The target is a GGDEF domain-containing protein from Aeromonas caviae.

Target sequence: METEEALLALSERDPLTGVLNRRGLFRQGEGATPGQTRCVVVLDIDHFKRVNDQFGHGCGDEVIRYVAGVLVAEVRKDDLVGRIGGEEFAIIMGGVSGQMARDICDRIRRQIETGSRQGACLPCEGVTVSIGVVCASAEADLALMLTKADAAMYRVKEAGRNGVHLAFEPALPRLVESSER

Starting binder sequence: MSRRFWRDLYRRIFEKLLEKFKAALAENPGDPELAQIIAELEKVLKSKRDIAKAARRFIREYWEQQ

A model of the two together, with the target as the first chain:
Amino acid sequence: METEEALLALSERDPLTGVLNRRGLFRQGEGATPGQTRCVVVLDIDHFKRVNDQFGHGCGDEVIRYVAGVLVAEVRKDDLVGRIGGEEFAIIMGGVSGQMARDICDRIRRQIETGSRQGACLPCEGVTVSIGVVCASAEADLALMLTKADAAMYRVKEAGRNGVHLAFEPALPRLVESSER
Amino acid sequence: MSRRFWRDLYRRIFEKLLEKFKAALAENPGDPELAQIIAELEKVLKSKRDIAKAARRFIREYWEQQ
Repeated sequence: METEEALLALSERDPLTGVLNRRGLFRQGEGATPGQTRCVVVLDIDHFKRVNDQFGHGCGDEVIRYVAGVLVAEVRKDDLVGRIGGEEFAIIMGGVSGQMARDICDRIRRQIETGSRQGACLPCEGVTVSIGVVCASAEADLALMLTKADAAMYRVKEAGRNGVHLAFEPALPRLVESSER
Repeated sequence: MSRRFWRDLYRRIFEKLLEKFKAALAENPGDPELAQIIAELEKVLKSKRDIAKAARRFIREYWEQQ
């Protein structure tokens, strides 16, 4: 019983940061409360390759640990934080509005920008993050929400990075009305 | 490394979406809006190198409210 729980935690946690890995995030994210609004966040560390190239992978690992620590500190106990790629994180928040999720992400962004310059890895001049947010009912497919949040995050990257974009998404794609284009 | 994750996730989502729109077109044959969306979805799924980039553009152009 206790050994099985320890093995599951090892298979569902990222060893560098202690947050969930992809498997853990999807498994635990499937337990969403029906009828609740749910927000999904995708976050990427800006210019992370430059950190590794200029300061080494040890510095890159410290940046990743620092960012994960900020995410965990800024969300609720029941919110899910996961590392889904090398420098990519996702957050799943239940029972929050889109504006509440946006405000949390703005706080995360500001804390990372300011705190990274003073704390986690001294050779670099600090880091910033690009953040995409999408909110939908609990019925929405988690994988679909992740893809929409990833697209919103890429809008931030294209707009100059170091920002947050809350996307408003219709249920199905549609053509844009054409006469004013 | 995460490139394979996003590629596979986007492909899975867009394949489901394509099947949904093909079923809708079968119920409304000749609907030009449905045909156009299907064509754009097929362009995304035919991307050889960067389906995630193509999918993100599709989402911005057709799936984001403005």

All structures and binding outcomes described here are computed predictions, not measurements.

The first variant makes four substitutions in the binder: M to Q at position 1, Y to W at 10, F to I at 21 and E to L at 33. Y10 lies against target T147 and D150, hydrogen-bonding to the backbone of the former and to the latter. M1 grazes target R22, F21 rests on P173, and E33 on L175. By the score, the variant is far inferior to the starting design. W10 keeps a bond to D150 and reaches A151 but loses the bond to T147, while the other three new residues make faint contact at most. The lost bond may matter, though no single substitution can be blamed.

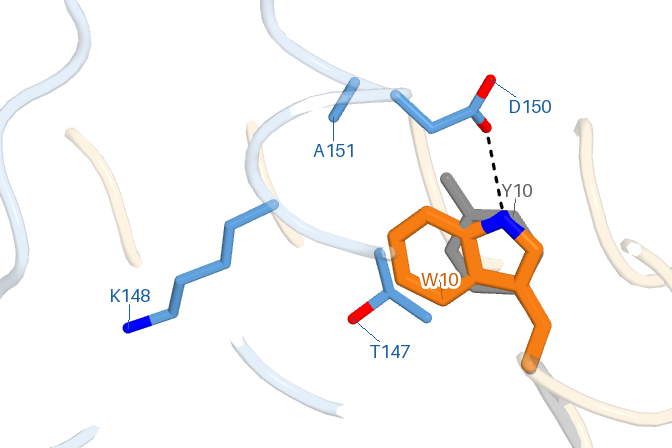
Y to W at position 10 beside target T147, D150 and A151, with the old side chain gray, the new one orange and target residues blue. The close-ups each come from a single predicted structure, whose polar contacts are dashed; the text goes by what most predictions agree on, which may be fewer bonds.

The second variant changes Y to G at position 62, in the binder's third helix. Y62 leans on target L175 and shares a backbone hydrogen bond with R174. The result is inferior by the score. G62 makes no lasting contact, and binder L17 and F21 lose hold of target P173. Glycine removes the ring and favors helices poorly, which may loosen this edge of the interface.

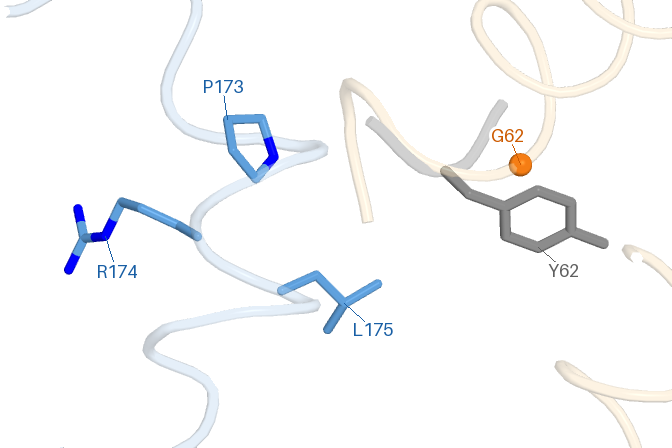
Y to G at position 62, with target P173, R174 and L175.

Next, Y to W at position 10 is combined with K to L at 16, K to E at 20 and E to D at 61. Y10 has its two hydrogen bonds, K16 and K20 only brush target D141 and L172 respectively, and E61 has no regular partner. This variant scores as far inferior to the best design so far. W10 again bonds to D150 but not T147, the other new residues do not engage the target, and binder Y62 loses its bond to R174. The recurrence casts suspicion on tryptophan at position 10 without isolating it.

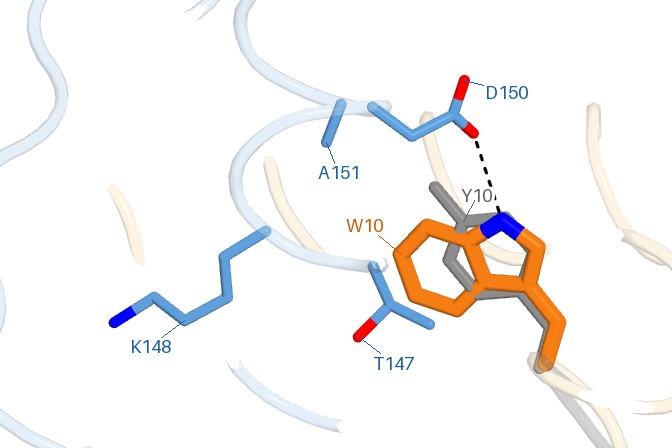
Y to W at position 10, with target T147, K148, D150 and A151.

In the first helix, F to W at position 5 replaces a ring that sits against target R22 and F26. The score is essentially unchanged, and the substitution is not kept. W5 retains both partners and adds I84. The site appears to have room for a larger aromatic group without rewarding it.

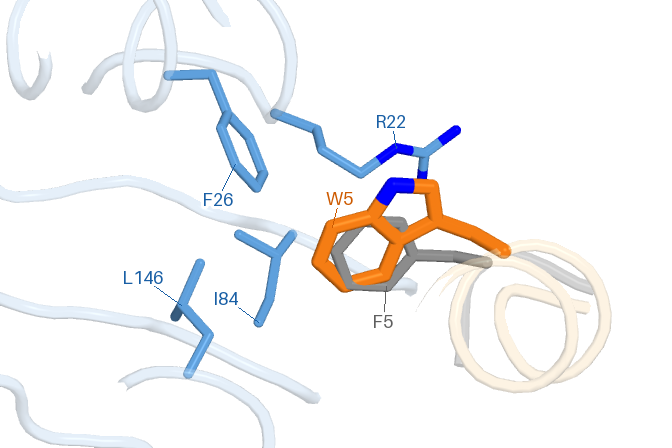
F to W at position 5, with target R22, F26, I84 and L146.

The same exchange, F to W, is tried at position 58 in the third helix, where phenylalanine touches target P173. Here the variant is inferior by the score. W58 has no persistent target contact, and binder L17, Q36 and Y62 lose their links to P173, L175 and R174 respectively. The bulkier ring may disturb how the binder's helices present these residues.

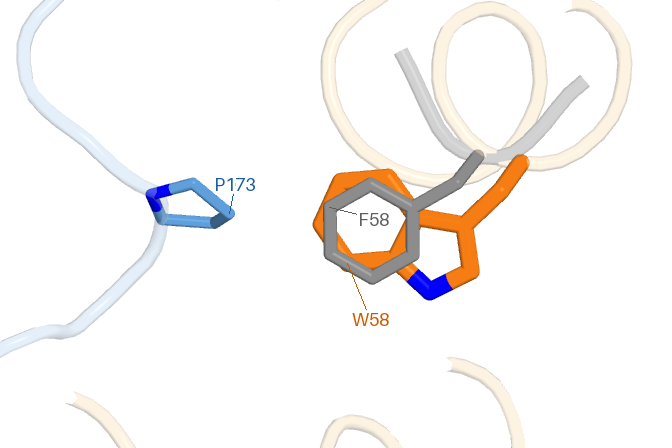
F to W at position 58, with target P173.

F to L at position 21 removes another binder ring that rests on target P173. The two designs are about level by the score, so F21 stays. L21 only skims L172 and P173, which suggests that close aromatic contact from this position contributes little.

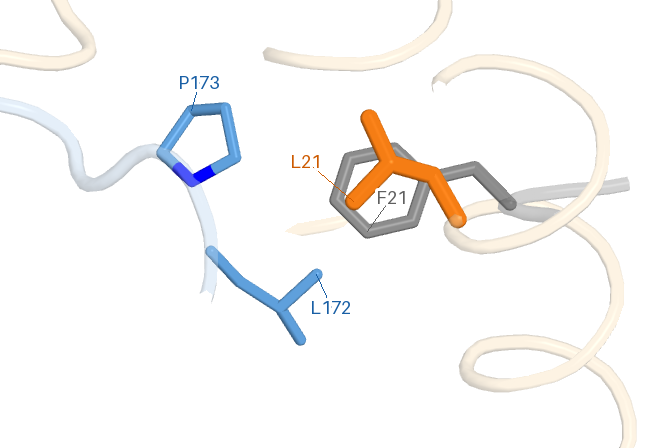
F to L at position 21, with target L172 and P173.

Y to N at position 10 alters, on its own, the tyrosine that bonds to target T147 and D150. By the score, the variant is inferior. N10 makes neither bond and scarcely reaches T147. Asparagine can form hydrogen bonds but is probably too short here, whereas tyrosine holds its hydroxyl out on a ring that also covers the target helix.

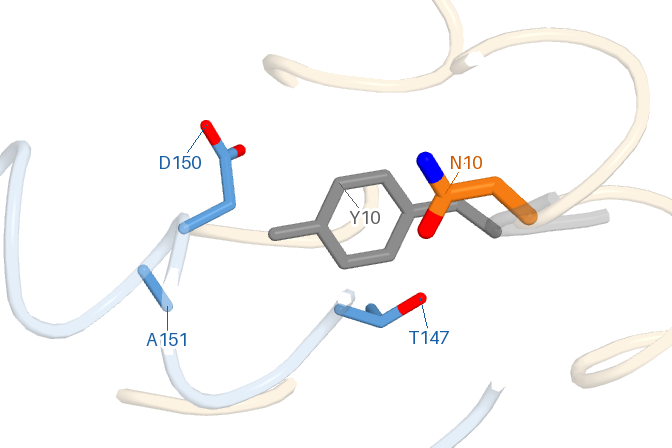
Y to N at position 10, with target T147, D150 and A151.

F to E at position 5 puts an acid in place of the ring lying on target R22 and F26. It proves inferior by the score. E5 forms a salt bridge with R22 but gives up F26, while binder S2 loses its bond to E88 and W6 its contact with V42. An exposed charge pair seems a poor trade for covering nonpolar surface.

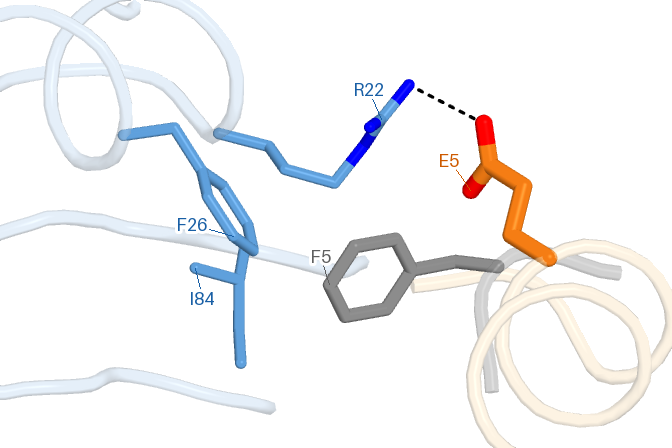
F to E at position 5, with target R22, F26 and I84.

Another variant carries F to K at position 5, L to M at 9, Q to R at 36 and E to W at 61. F5 contacts target R22 and F26, L9 contacts A143 and T147, Q36 meets L175, and E61 has no partner. The score marks it as far inferior. No reliable binding arrangement is predicted, so new contacts cannot be assigned. Lysine near target R22 could be repelled, but that is only one candidate cause.

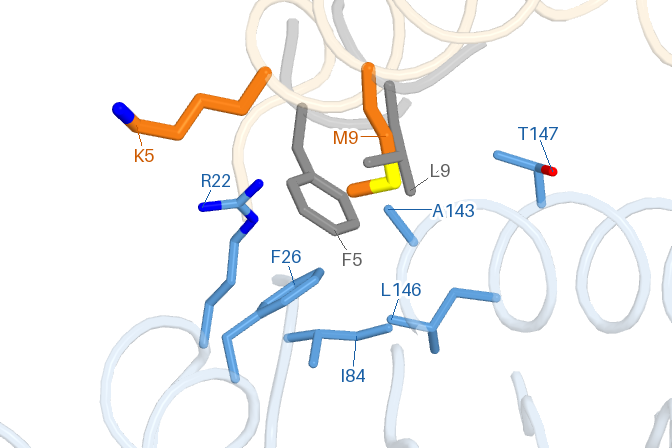
L to M at position 9 and F to K at 5, with target R22, F26, I84, A143, L146 and T147.

W to H at position 6 comes with I to L at 13, F to Y at 58 and I to R at 59. W6 nestles among target V42, I84, L146 and D150 and hydrogen-bonds to E88. I13 touches A143 and L144, F58 touches P173, and I59 touches A151. This combination is far inferior by the score, and its placement on the target is uncertain. Histidine would probably underfill the tryptophan's site, and arginine brings charge to a nonpolar contact, but the effects cannot be separated.

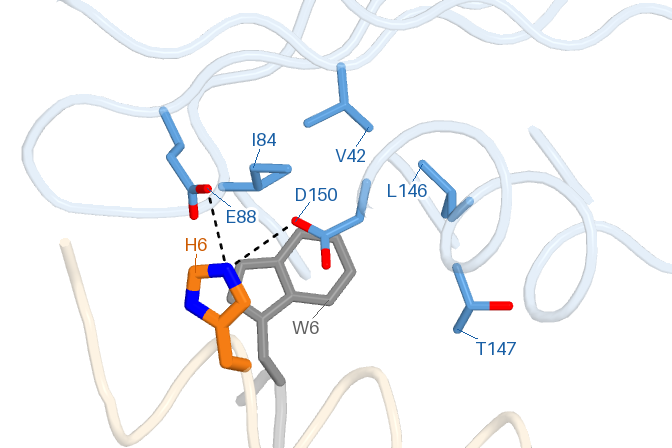
W to H at position 6, with target V42, I84, E88, L146, T147 and D150.

I to V at position 13 trims one carbon from a first-helix side chain that meets target A143 and L144. The variant is superior by the score and becomes the best design so far. V13 keeps both contacts and adds T147. The smaller branched side chain may let the binder and target helices fit together more closely.

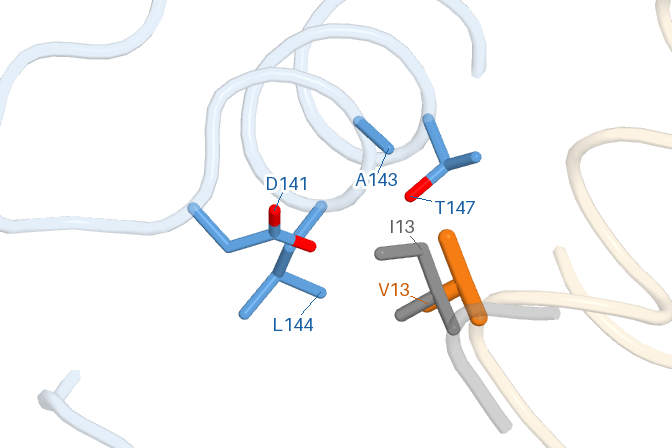
I to V at position 13, with target D141, A143, L144 and T147.

On this new background come F to R at position 5, W to F at 6, V to I at 13 and A to R at 24. F5 and W6 occupy their sites near target F26 and I84, V13 spans A143, L144 and T147, and A24 has no partner. By the score the outcome is far inferior, and the model cannot place the binder with confidence. Plausible contributors include a positive charge near R22, the reversal at position 13, and phenylalanine's inability to hydrogen-bond to E88.

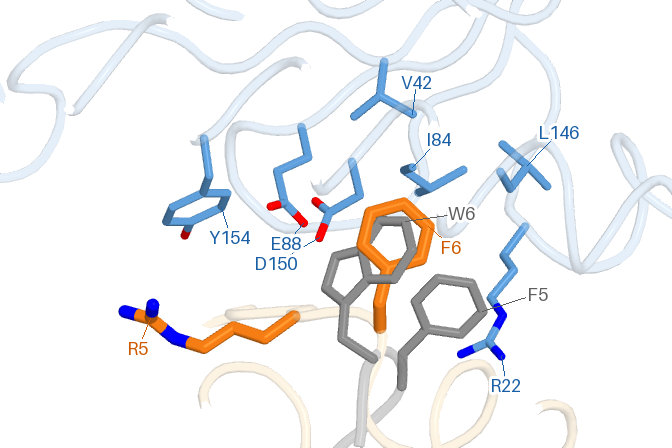
W to F at position 6 and F to R at 5, with target R22, V42, I84, E88, L146 and D150.

The next variant has F to D at position 5, Y to H at 10, F to W at 21 and I to L at 59. F5 and Y10 hold their usual partners, F21 now lacks a stable contact, and I59 lies against target K148 and A151. It is far inferior to the best design so far by the score. The binder shifts, D5 retains only R22, H10 bonds to D150 but not T147, and W6 loses L146. W21 gains P173 and L59 gains T147, apparently too little to offset the weakened first-helix contacts.

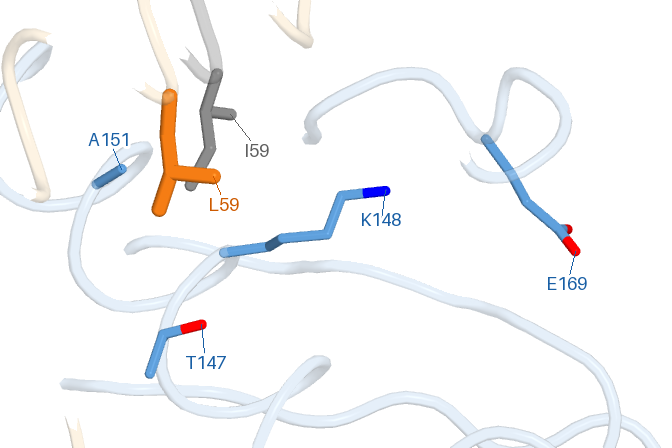
I to L at position 59, with target T147, K148, A151 and E169.

F to W at position 21 is then made alone, replacing the phenylalanine that has no regular target partner. The score hardly moves, and the substitution is not carried forward. W21 does settle against L172 and P173. As with leucine, the outcome suggests that this position has little influence on predicted binding.

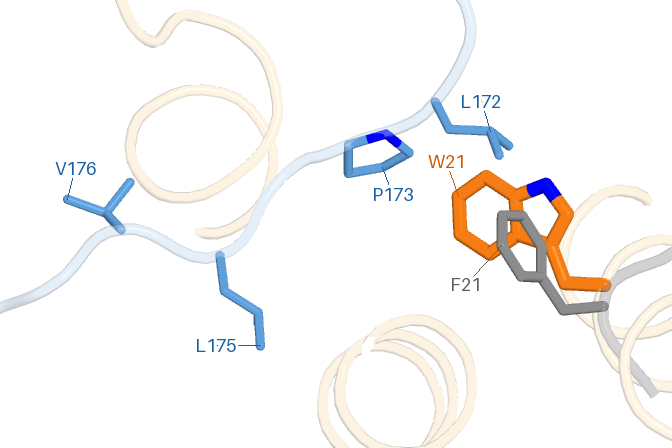
F to W at position 21, with target L172, P173, L175 and V176.

V to I at position 13 is joined by F to Y at 21, W to M at 63 and Q to R at 66. V13 contacts target A143, L144 and T147, and W63 contacts L144, K148, P170 and L172, while F21 and Q66 are unengaged. The variant is inferior by the score. I13 loses T147, M63 only brushes the tryptophan's site, and R66 grazes F168. Y21 bonds to the backbone of P173, and binder D31 and E33 form salt bridges with R174, but these peripheral gains seem not to repay the lost packing.

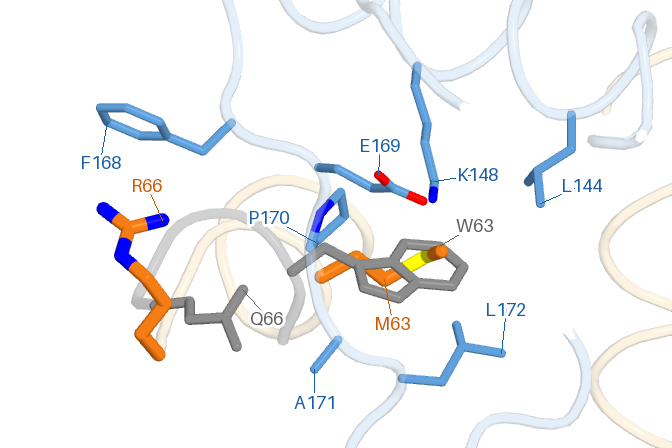
W to M at position 63 and Q to R at 66, with target L144, K148, F168, P170 and L172.

W to M at position 63 returns, with A to L at 24, R to Q at 60 and E to F at 64. W63 has the partners just described, and A24 has none. R60 forms a salt bridge with target E158 but lies near the like-charged R155, which pairs with binder E64. By the score this variant is superior, and it becomes the best design so far with all four substitutions.

The binder shifts, and F64, just beyond the third helix, lies against target K148, A151, A152, R155 and A167. Q60 hydrogen-bonds to the backbone of A151 and, through a backbone bond, to R155, and binder Q65 gains a backbone bond with F168. M63 keeps only K148, and L24 remains unengaged. The gain may come from relieving repulsion and laying a ring over small alanines and the hydrocarbon stems of lysine and arginine, though no substitution is tested alone.

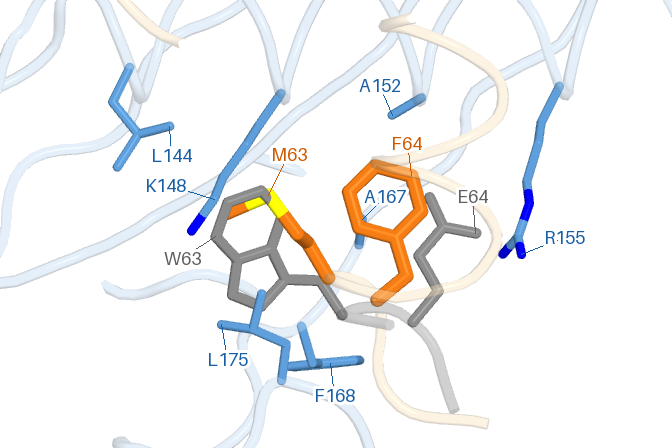
W to M at position 63 and E to F at 64, with target L144, K148, A152, R155, A167 and F168.

F to W at position 5 is revisited in this design, where F5 touches target R22, F26 and I84. The variant is comparable by the score, and phenylalanine is retained. W5 meets the same three residues, so its extra size apparently adds nothing useful.

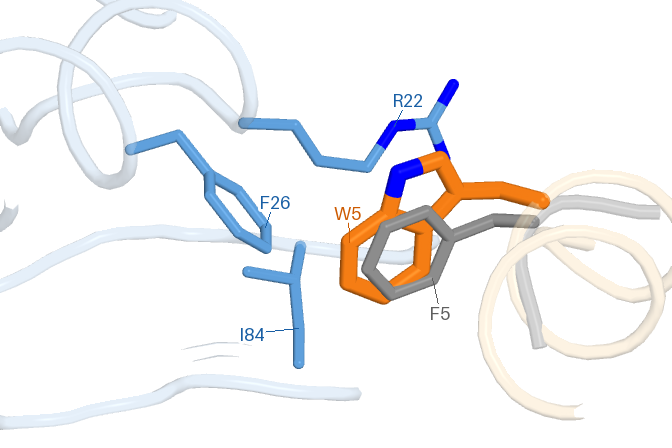
F to W at position 5, with target R22, F26 and I84.

A further variant combines F to A at position 5, L to R at 24, A to L at 55 and M to Y at 63. F5 covers target R22, F26 and I84, M63 touches K148, and L24 and A55 have no target partners. It is far inferior by the score, and no dependable complex emerges. Losing the ring at position 5 would fit the earlier results, although the other substitutions may contribute.

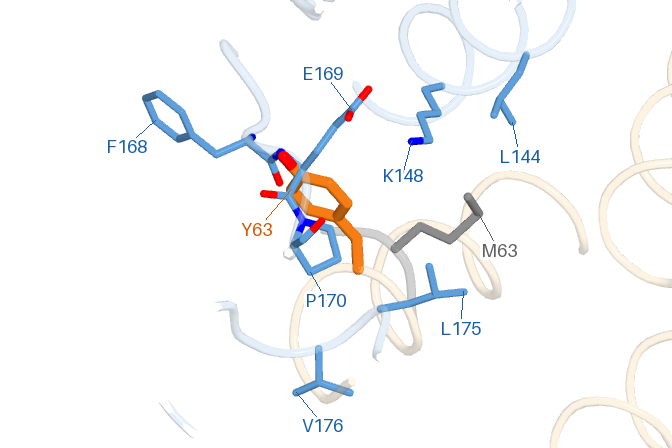
M to Y at position 63, with the variant overlaid on the earlier design's pose beside target L144, K148, F168, P170 and L175.

The best design overall carries I to V at position 13, A to L at 24, R to Q at 60, W to M at 63 and E to F at 64. It is superior to the starting design by the score, and its interface is predicted with confidence.

Final binder sequence: MSRRFWRDLYRRVFEKLLEKFKALLAENPGDPELAQIIAELEKVLKSKRDIAKAARRFIQEYMFQQ

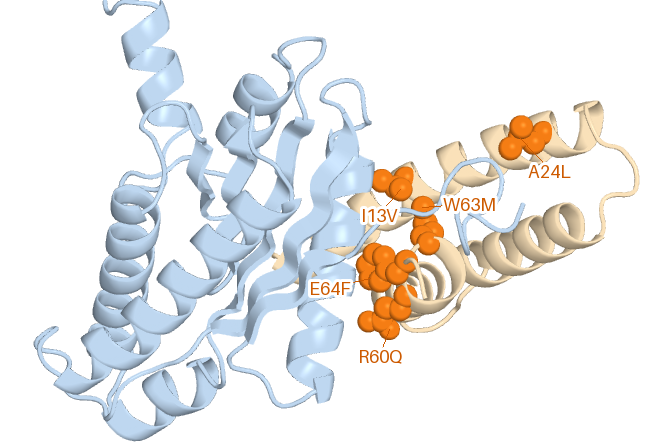
The final complex, with the target pale blue, the binder pale orange and the side chains that differ from the start as orange spheres.

The predictions favor a binder whose first and third helices grip the target helix running from A143 to R155. In the first helix, they favor an aromatic ring at position 5 against target R22, F26 and I84, and tyrosine at 10 for its two bonds to T147 and D150. Leucine at 9 and the compact valine at 13 cover target A143 and T147. Tryptophan at 6 fills the site among target V42, I84 and L146 and bonds to E88, although it is only ever replaced alongside other residues.

In and beyond the third helix, the favored design pairs R56 with target D150, rests I59 on A151 and joins Q65 to the backbone of F168. It combines a neutral hydrogen-bonding side chain at 60, methionine at 63 and an aromatic ring at 64, a set supported only as a group. The predictions disfavor charge at position 5, a short side chain at 10 and, at least in the starting design, tryptophan at 58 or glycine at 62. Extra contacts from position 21, or a salt bridge gained at the cost of nonpolar packing at position 5, bring no predicted benefit.